User: The target is a transporter from Betaproteobacteria, possibly just one domain of it.

Target sequence: MTAPQPNNPLHGLTLEQILVRLVDRLGWAALGRRVSIRCFNHEPSIASSLKFLRRTPWARAQVEALYLDTLPQPGEVDAEARIRVPRSKIDP

Starting nanobody, numbered sequentially along the chain: EVQLQASGGGLVQAGGSLRLSCAASGSSFTALRMAWYRQSPGKERELVAKSSIIENTVADSVKGRFTISNDAAKNTVDLQMNSLKPEDTAVYYCNAIAISEYGGYYNVEVVWGQGTQVTVSS

The predicted pose of the binder on its target:
Amino acid sequence: MTAPQPNNPLHGLTLEQILVRLVDRLGWAALGRRVSIRCFNHEPSIASSLKFLRRTPWARAQVEALYLDTLPQPGEVDAEARIRVPRSKIDP
Amino acid sequence: EVQLQASGGGLVQAGGSLRLSCAASGSSFTALRMAWYRQSPGKERELVAKSSIIENTVADSVKGRFTISNDAAKNTVDLQMNSLKPEDTAVYYCNAIAISEYGGYYNVEVVWGQGTQVTVSS
């Protein structure tokens, strides 16, 4: 039914990109308060968090839901996905 | 693709109650956020309540009067509206944002229901 949109920014969005955006938007401290998993609260990094999330479906679902909850408007999902956040800016 | 079916609007006297219901059907999801928005004449559409596995939230203007609830097994979200005021008169829209994963990439689908009129008479 739906025709593919050219350059749909969410078509290429990965779990890493979702996590990077959450860290950019919230910071590690707020992220760890909203989703209570150890890797967000103890020496957090994108790499360690991705390892855990990839093997832990329940935690991944919470991260995905939080991403949706932190968007200000439904129509802004595409605009946010176009913003690239360098990984070096996020990891301590 | 996701489809939404909403029901429950109508005419009610001030102080009364209504319950809106919205059901999502279609493709499977790894996460779903459902919400109710409303639009009064001459105003922009505003968020009334949202629900996900993380939390439920209602707008400040309806706190204490409206409650959102969900049934994840049925993919439904209900808005219980109590102590209705004429100011609550609006077209109410169900909205869903669904995330699914395909081949290591996320797809996001945003869907709006057809809206249902709620009219609160004094």
């Amino acid at each position: 039914m739906t025709a593919p949109q050219p350059n749909n920014p969410l078509h290429g969005l990965t779990l890493e990109q979702i996590l990077v955006r959450l860290v950019d938007r919230l910071g590690w401290a707020a992220l760890g308060r909203r989703v209570s998993i150890r890797c967000f609260n103890h020496e957090p990094s994108i790499a360690s968090s991705l390892k855990f999330l990839r093997r832990t479906p329940w935690a991944r679902a919470q991260v995905e839901a939080l991403y949706l909850d932190t968007l200000p408007q439904p129509g802004e999902v595409d605009a946010e996905a176009r913003i690239r956040v360098p990984r070096s800016k996020i990891d301590p | 693709e996701v489809q939404l079916q909403a029901s429950g609007g109508g005419l009610v006297q001030a102080g009364g109650s209504l319950r809106l219901s919205c059901a999502a059907s279609g493709s499977s999801f790894t996460a779903l956020r459902m919400a109710w928005y409303r639009q009064s004449p001459g105003k922009e559409r505003e968020l009334v309540a949202k629900s996900s596995i993380i939390e439920n939230t209602v707008a400040d203007s309806v706190k204490g009067r409206f409650t959102i609830s969900n049934d994840a097994a049925k993919n439904t979200v209900d808005l219980q509206m109590n102590s209705l005021k004429p100011e609550d008169t609006a077209v109410y829209y169900c909205n869903a944002i669904a995330i699914s994963e395909y081949g290591g990439y996320y797809n996001v689908e945003v869907v709006w229901g057809q809206g249902t009129q709620v009219t609160v008479s004094s």

All structures and outcomes here are computed predictions rather than measurements.

Does T30S+L32I make predicted binding tighter, looser or the same?

Advisor: Tighter. In the binder's CDR1, S30 keeps the threonine's hydrogen bond to target E64, and I32 only grazes target L68, as the leucine does. These contacts explain neither the gain nor which mutation supplies it. The pair is carried forward into the parent, the best design so far.

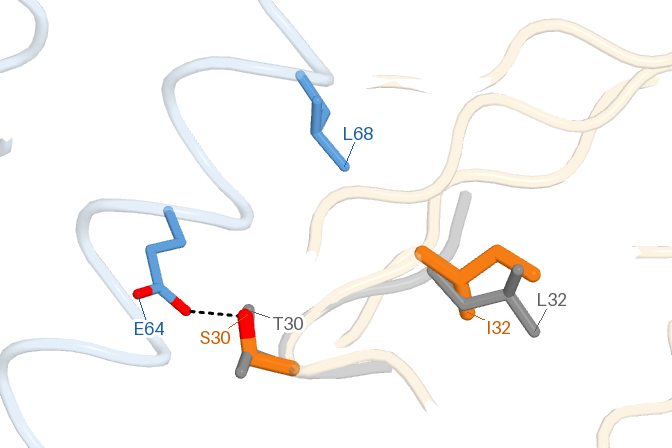
T30S+L32I near target E64 and L68, with old side chains gray, new ones orange and target residues blue. Here and below, any dashes link polar atoms that lie close in one sampled model; a bond that most other predictions lack is treated as absent in the text.

User: Would Y102H+Y106L improve on that parent?

Advisor: Probably not; it looks worse. In CDR3, Y102 has no stable contact, but Y106 pairs backbone to backbone with target L13, lies against L13, T14, L15, I18 and E64, and hydrogen-bonds to E64. The variant cannot be placed reliably. Losing Y106 is the likelier cause, though this trial does not isolate it.

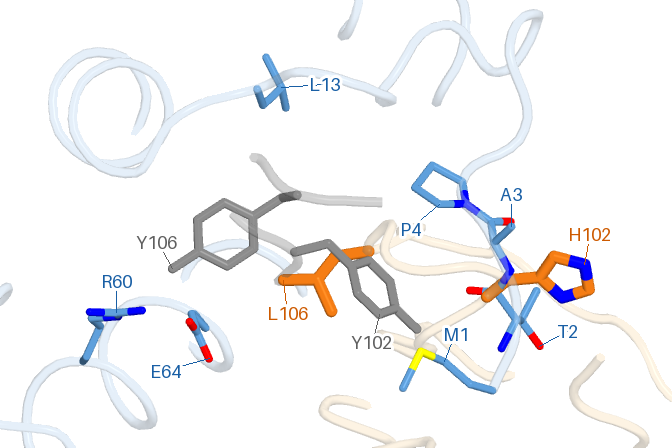
Y102H+Y106L laid onto the parent's pose, with target residues including L13, R60 and E64.

User: True or false: I99L changes predicted binding very little.

Advisor: False; it improves. In CDR3, I99 touches only target L68, whereas L99 also reaches E64 and Y67. The binder shifts, and its R33 gains hydrogen bonds to the backbone of target L68 and L71, while a few contacts elsewhere go. Leucine branches farther from the backbone, which may suit this helix face. I99L joins the parent.

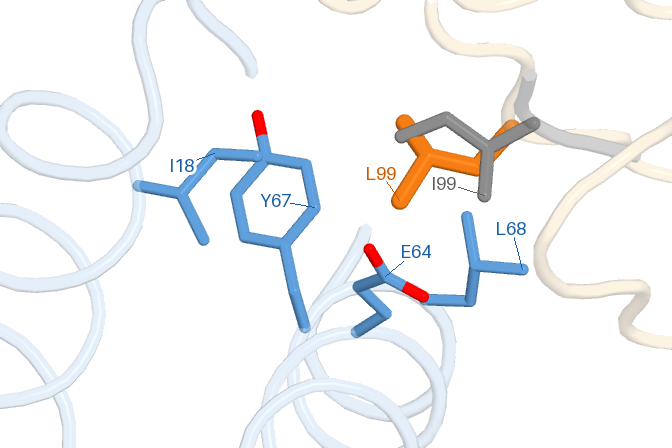
I99L with target I18, E64, Y67 and L68.

User: Is E101R expected to bind worse than the parent?

Advisor: No, about equally. E101 in CDR3 has no lasting contact, and the arginine sits near target R60, a like charge, at no apparent cost. The parent stays.

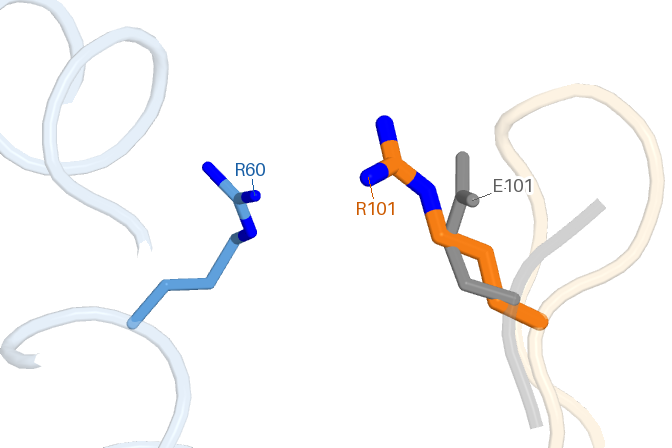
E101R near target R60.

User: Should S51V+N107L keep, gain or lose binding?

Advisor: It is likely to keep it. In CDR2, S51 brushes target D69, and the valine loses that touch. In CDR3, N107 brushes target G12, while the leucine meets target R82 in a different pose. With no net benefit, neither is kept.

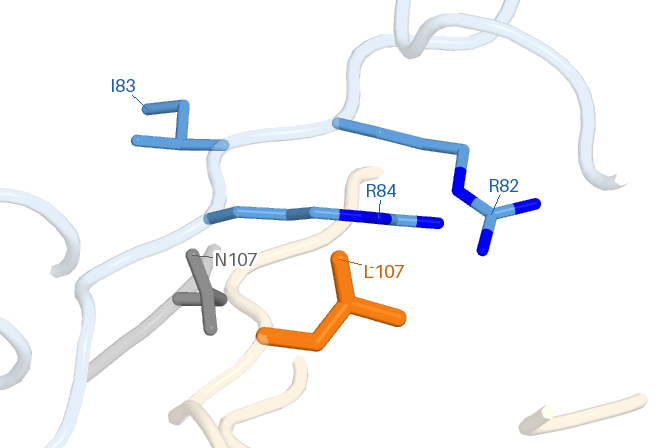
N107L near target R82, I83 and R84, with the old binder laid onto the new pose.

User: What is the verdict on S52T+Y106P?

Advisor: Much looser, by prediction. CDR2 loses the hydrogen bond from S52 to target D69. P106 leaves the tyrosine's site for target P57 and W58 as the binder docks differently. Proline lacks both an aromatic ring and a backbone NH, which may matter, but either mutation could contribute.

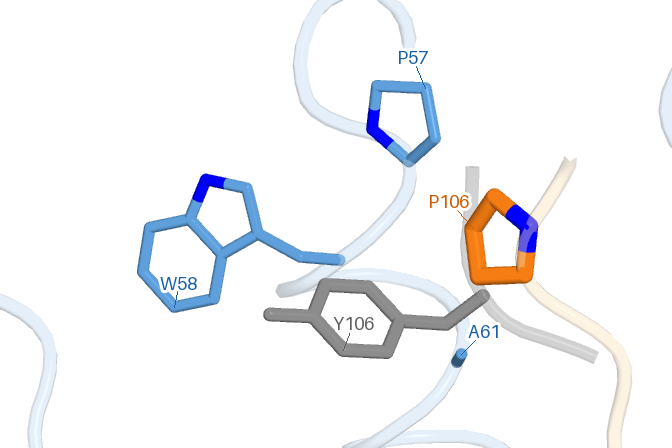
Y106P near target P57, W58 and A61, with the old binder laid onto the new pose.

User: Would R33N make a better binder?

Advisor: Probably not; it looks worse. R33 in CDR1 rests on target L68 and hydrogen-bonds to the backbone of L68 and L71. Asparagine keeps only the packing, and the pose shifts. It is presumably too short to reach those backbone oxygens.

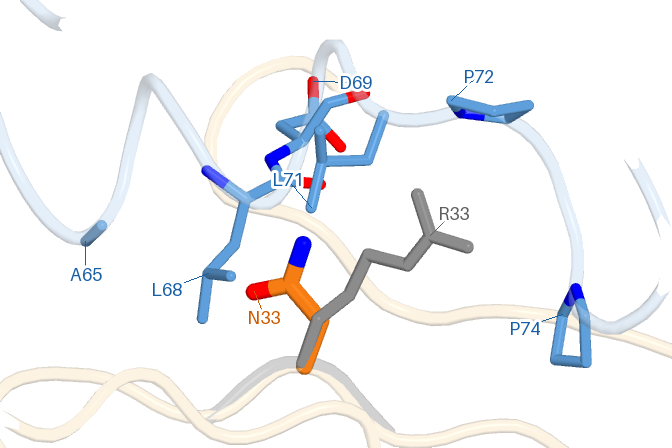
R33N with target residues including L68, D69 and L71.

User: True or false: I53T leaves predicted binding much as it is.

Advisor: False; it improves. In CDR2, I53 lies against target A65 and L66, with a backbone hydrogen bond to D69. Threonine gives up L66 but keeps the rest, packs against D69 and adds a side-chain hydrogen bond to it. A hydroxyl beside this carboxylate plausibly explains the gain, even though binder Y37 loses its packing on target P74. The parent now includes I53T.

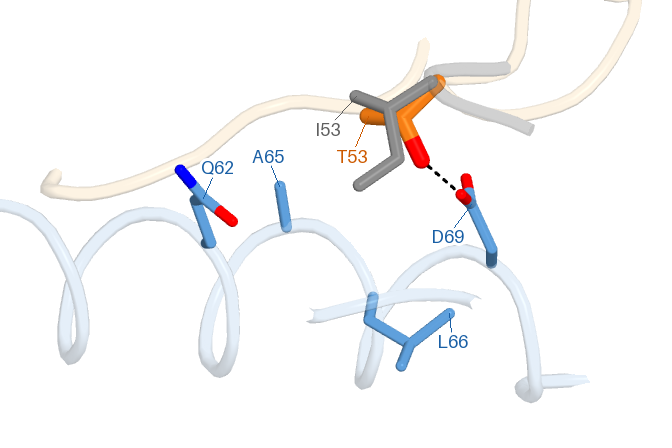
I53T with target Q62, A65, L66 and D69.

User: Is R33V+E109Y predicted to be worse than this parent?

Advisor: Yes, far worse. Binder R33 now hydrogen-bonds to target Q73 and the backbone of L68, D69, L71 and P72, whereas valine merely touches L68. The pose shifts, and binder T53 loses its bonds to D69, though binder K50 gains a salt bridge there. Position 109 in CDR3 has no stable contact either way, so R33V is the main suspect, without being isolated.

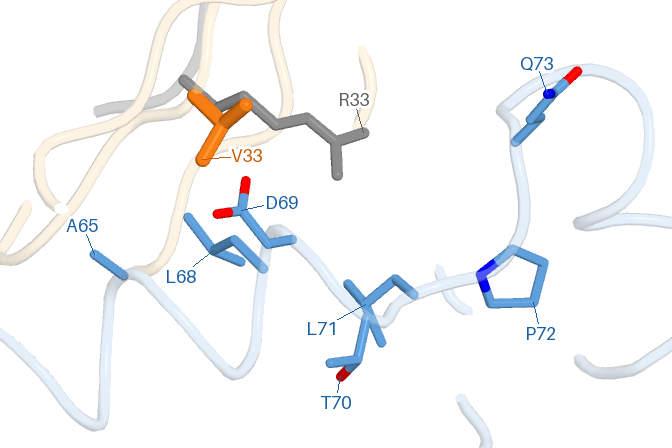
R33V with target A65 and the stretch from L68 to Q73.

User: Is Y106K expected to keep, gain or lose binding?

Advisor: It is likely to lose binding. Lysine preserves the backbone bond to target L13, still touches L13 and I18, and forms a salt bridge with E64. However, it gives up T14 and L15 and brings positive charge near target R60. The salt bridge apparently cannot replace the tyrosine's broad fit.

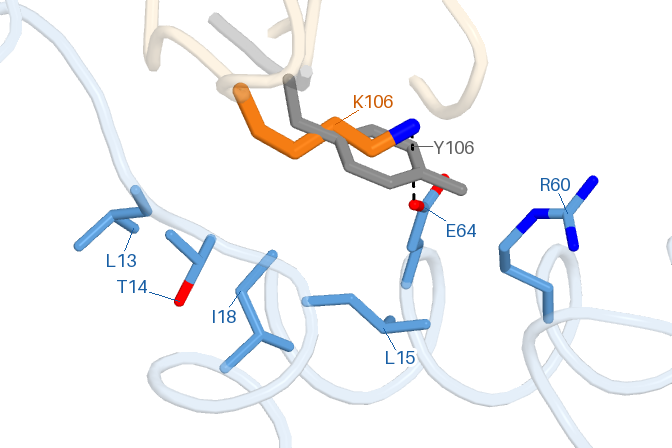
Y106K with target L13, T14, L15, I18, R60 and E64.

User: Tighter, looser or the same with L99K?

Advisor: Predicted to be far looser. Binder L99 nestles among target I18, E64, Y67 and L68. Lysine retains only E64, forming a salt bridge, and approaches the like-charged R60. The pose shifts, breaking the bonds from binder S30 to target E64 and from binder R33 to target L68. This largely greasy patch seems to need a nonpolar partner.

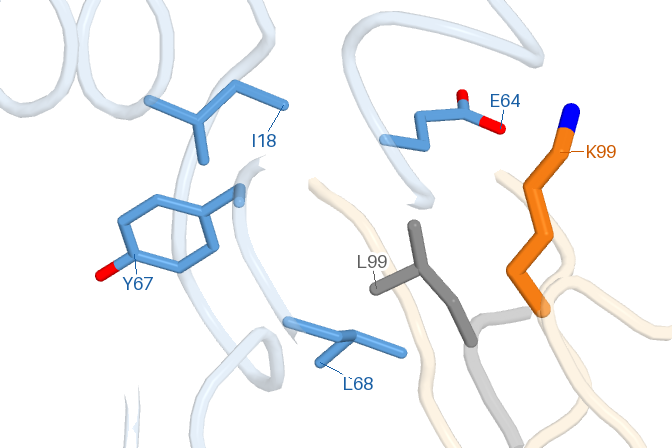
L99K with target I18, E64, Y67 and L68.

User: Would V110I help?

Advisor: Probably not; binding looks unchanged. This CDR3 residue trades target S88 for P74, apparently an even exchange of loop contacts, so the parent keeps valine.

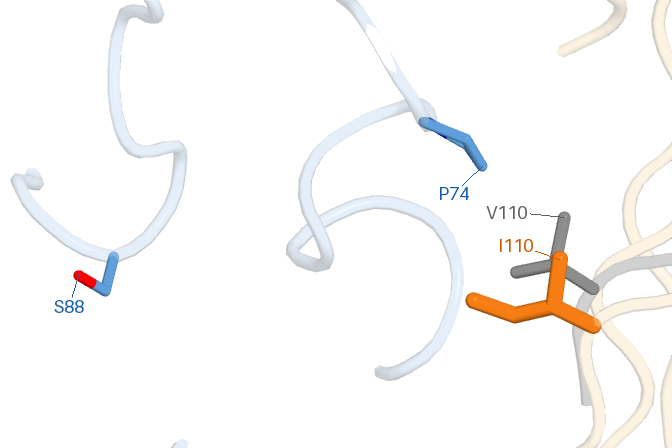
V110I with target P74 and S88.

User: True or false: S100F has little effect on predicted binding.

Advisor: True. Neither side chain at this CDR3 position engages the target consistently. Binder S30 loses its bond to target E64, and binder T53 its backbone bond to D69, without evident cost. The mutation is not adopted.

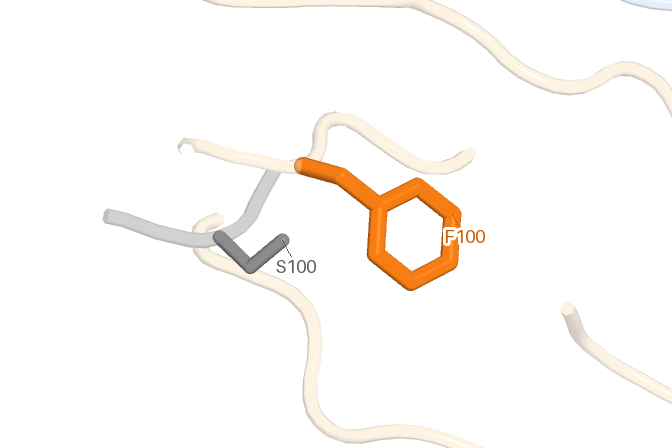
S100F, with no target residue close enough to draw.

User: Is L99I+G104E expected to bind worse?

Advisor: Yes, much worse, and no reliable pose emerges. The pair replaces the well-packed L99 and puts a charged side chain at CDR3's G104, which skims target L13, T14 and L15. Earlier designs dock with I99, so crowding by the glutamate may contribute, but the effects cannot be separated.

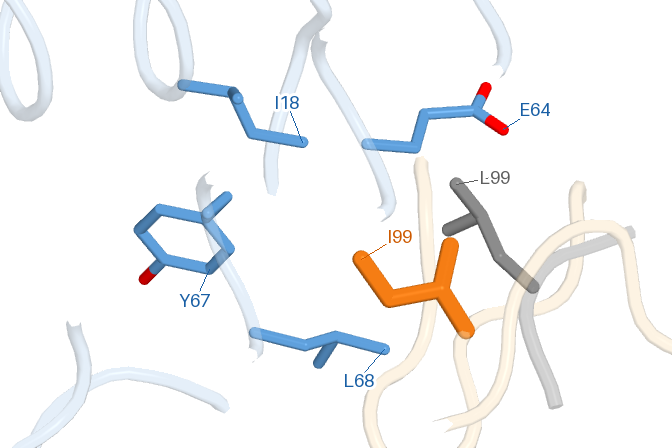
L99I with target I18, E64, Y67 and L68.

User: Should T53G keep, gain or lose binding?

Advisor: It is likely to lose a great deal. Glycine retains none of the threonine's contacts with target A65 and D69. The pose shifts, bringing binder E55 near the like-charged D69. A side chain here probably helps seat CDR2, and glycine may also make the loop too flexible.

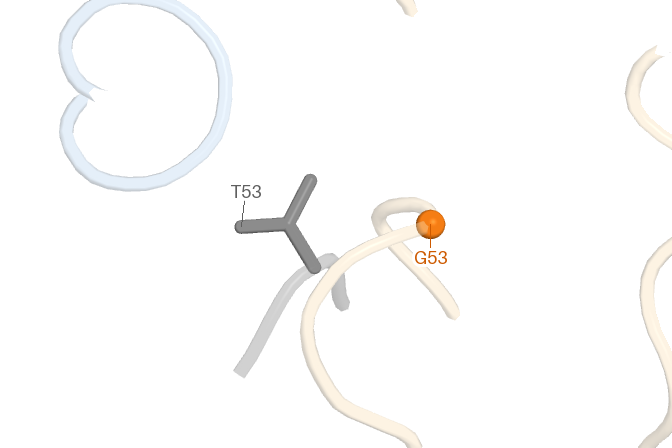
T53G, with the old binder laid onto the new pose and no target residue close enough to draw.

User: What is the verdict on Y106H?

Advisor: Far looser in the prediction, with no dependable pose to inspect. Histidine is smaller and more polar than tyrosine, and may be unable to cover target L13, L15 and I18 while reaching E64. An aromatic ring alone seems insufficient.

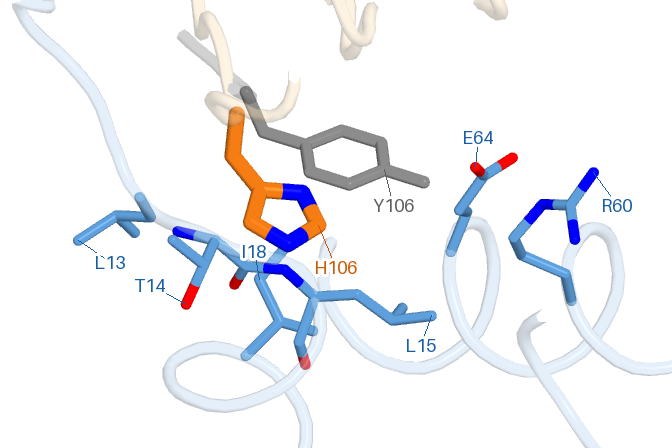
Y106H laid onto the parent's pose, with target L13, T14, L15, I18, R60 and E64.

User: Would T53W make the binder better?

Advisor: Probably not; it looks unchanged. Tryptophan loses the side-chain bond to target D69 but keeps the backbone one, and spreads across target R34, V35, Q62, A65 and L66. Wider packing seems to offset the lost hydroxyl. The parent keeps threonine.

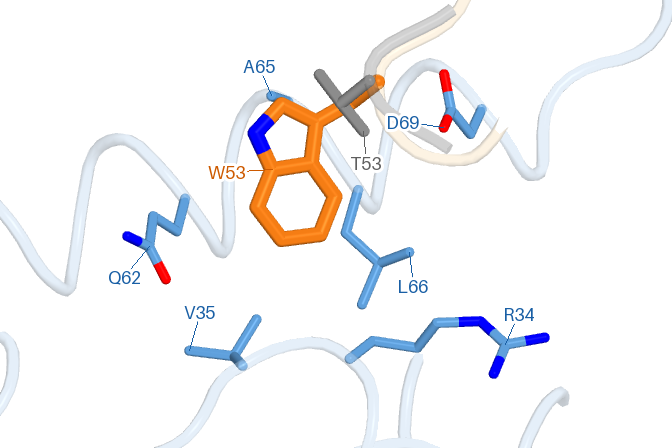
T53W with target R34, V35, Q62, A65, L66 and D69.

User: Which design comes out best overall?

Advisor: The one carrying T30S+L32I+I53T+I99L. It is predicted to bind far better than the starting nanobody, with moderate confidence in its modelled interface.

Its sequence: EVQLQASGGGLVQAGGSLRLSCAASGSSFSAIRMAWYRQSPGKERELVAKSSTIENTVADSVKGRFTISNDAAKNTVDLQMNSLKPEDTAVYYCNAIALSEYGGYYNVEVVWGQGTQVTVSS

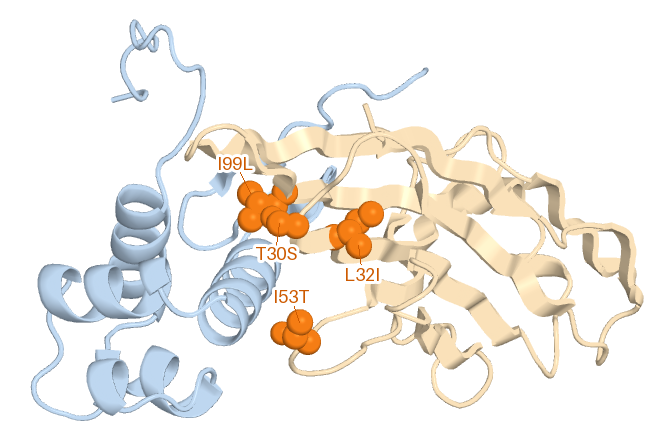
The whole final complex, with the target pale blue, the binder pale orange and side chains that differ from the start as orange spheres.

User: What does this target want from a binder?

Advisor: The predictions favor gripping the target's helix around E64 to D69, along with the nearby stretch from L13 to I18. Binder positions 33, 53, 99 and 106 appear to carry the interface.

At 106, tyrosine beats everything tried, combining broad packing with a bond to target E64. At 99, leucine suits the patch around target Y67 and L68. At 33, arginine's long reach supplies hydrogen bonds to the target backbone. At 53, either threonine bonding to target D69 or tryptophan packing widely does well.

The predictions argue against shortening binder R33, replacing Y106, placing glycine at 53, or trading packing at 99 or 106 for a lysine salt bridge. Binder positions 100, 101 and 110 tolerate the mutations tried but show no gain from them.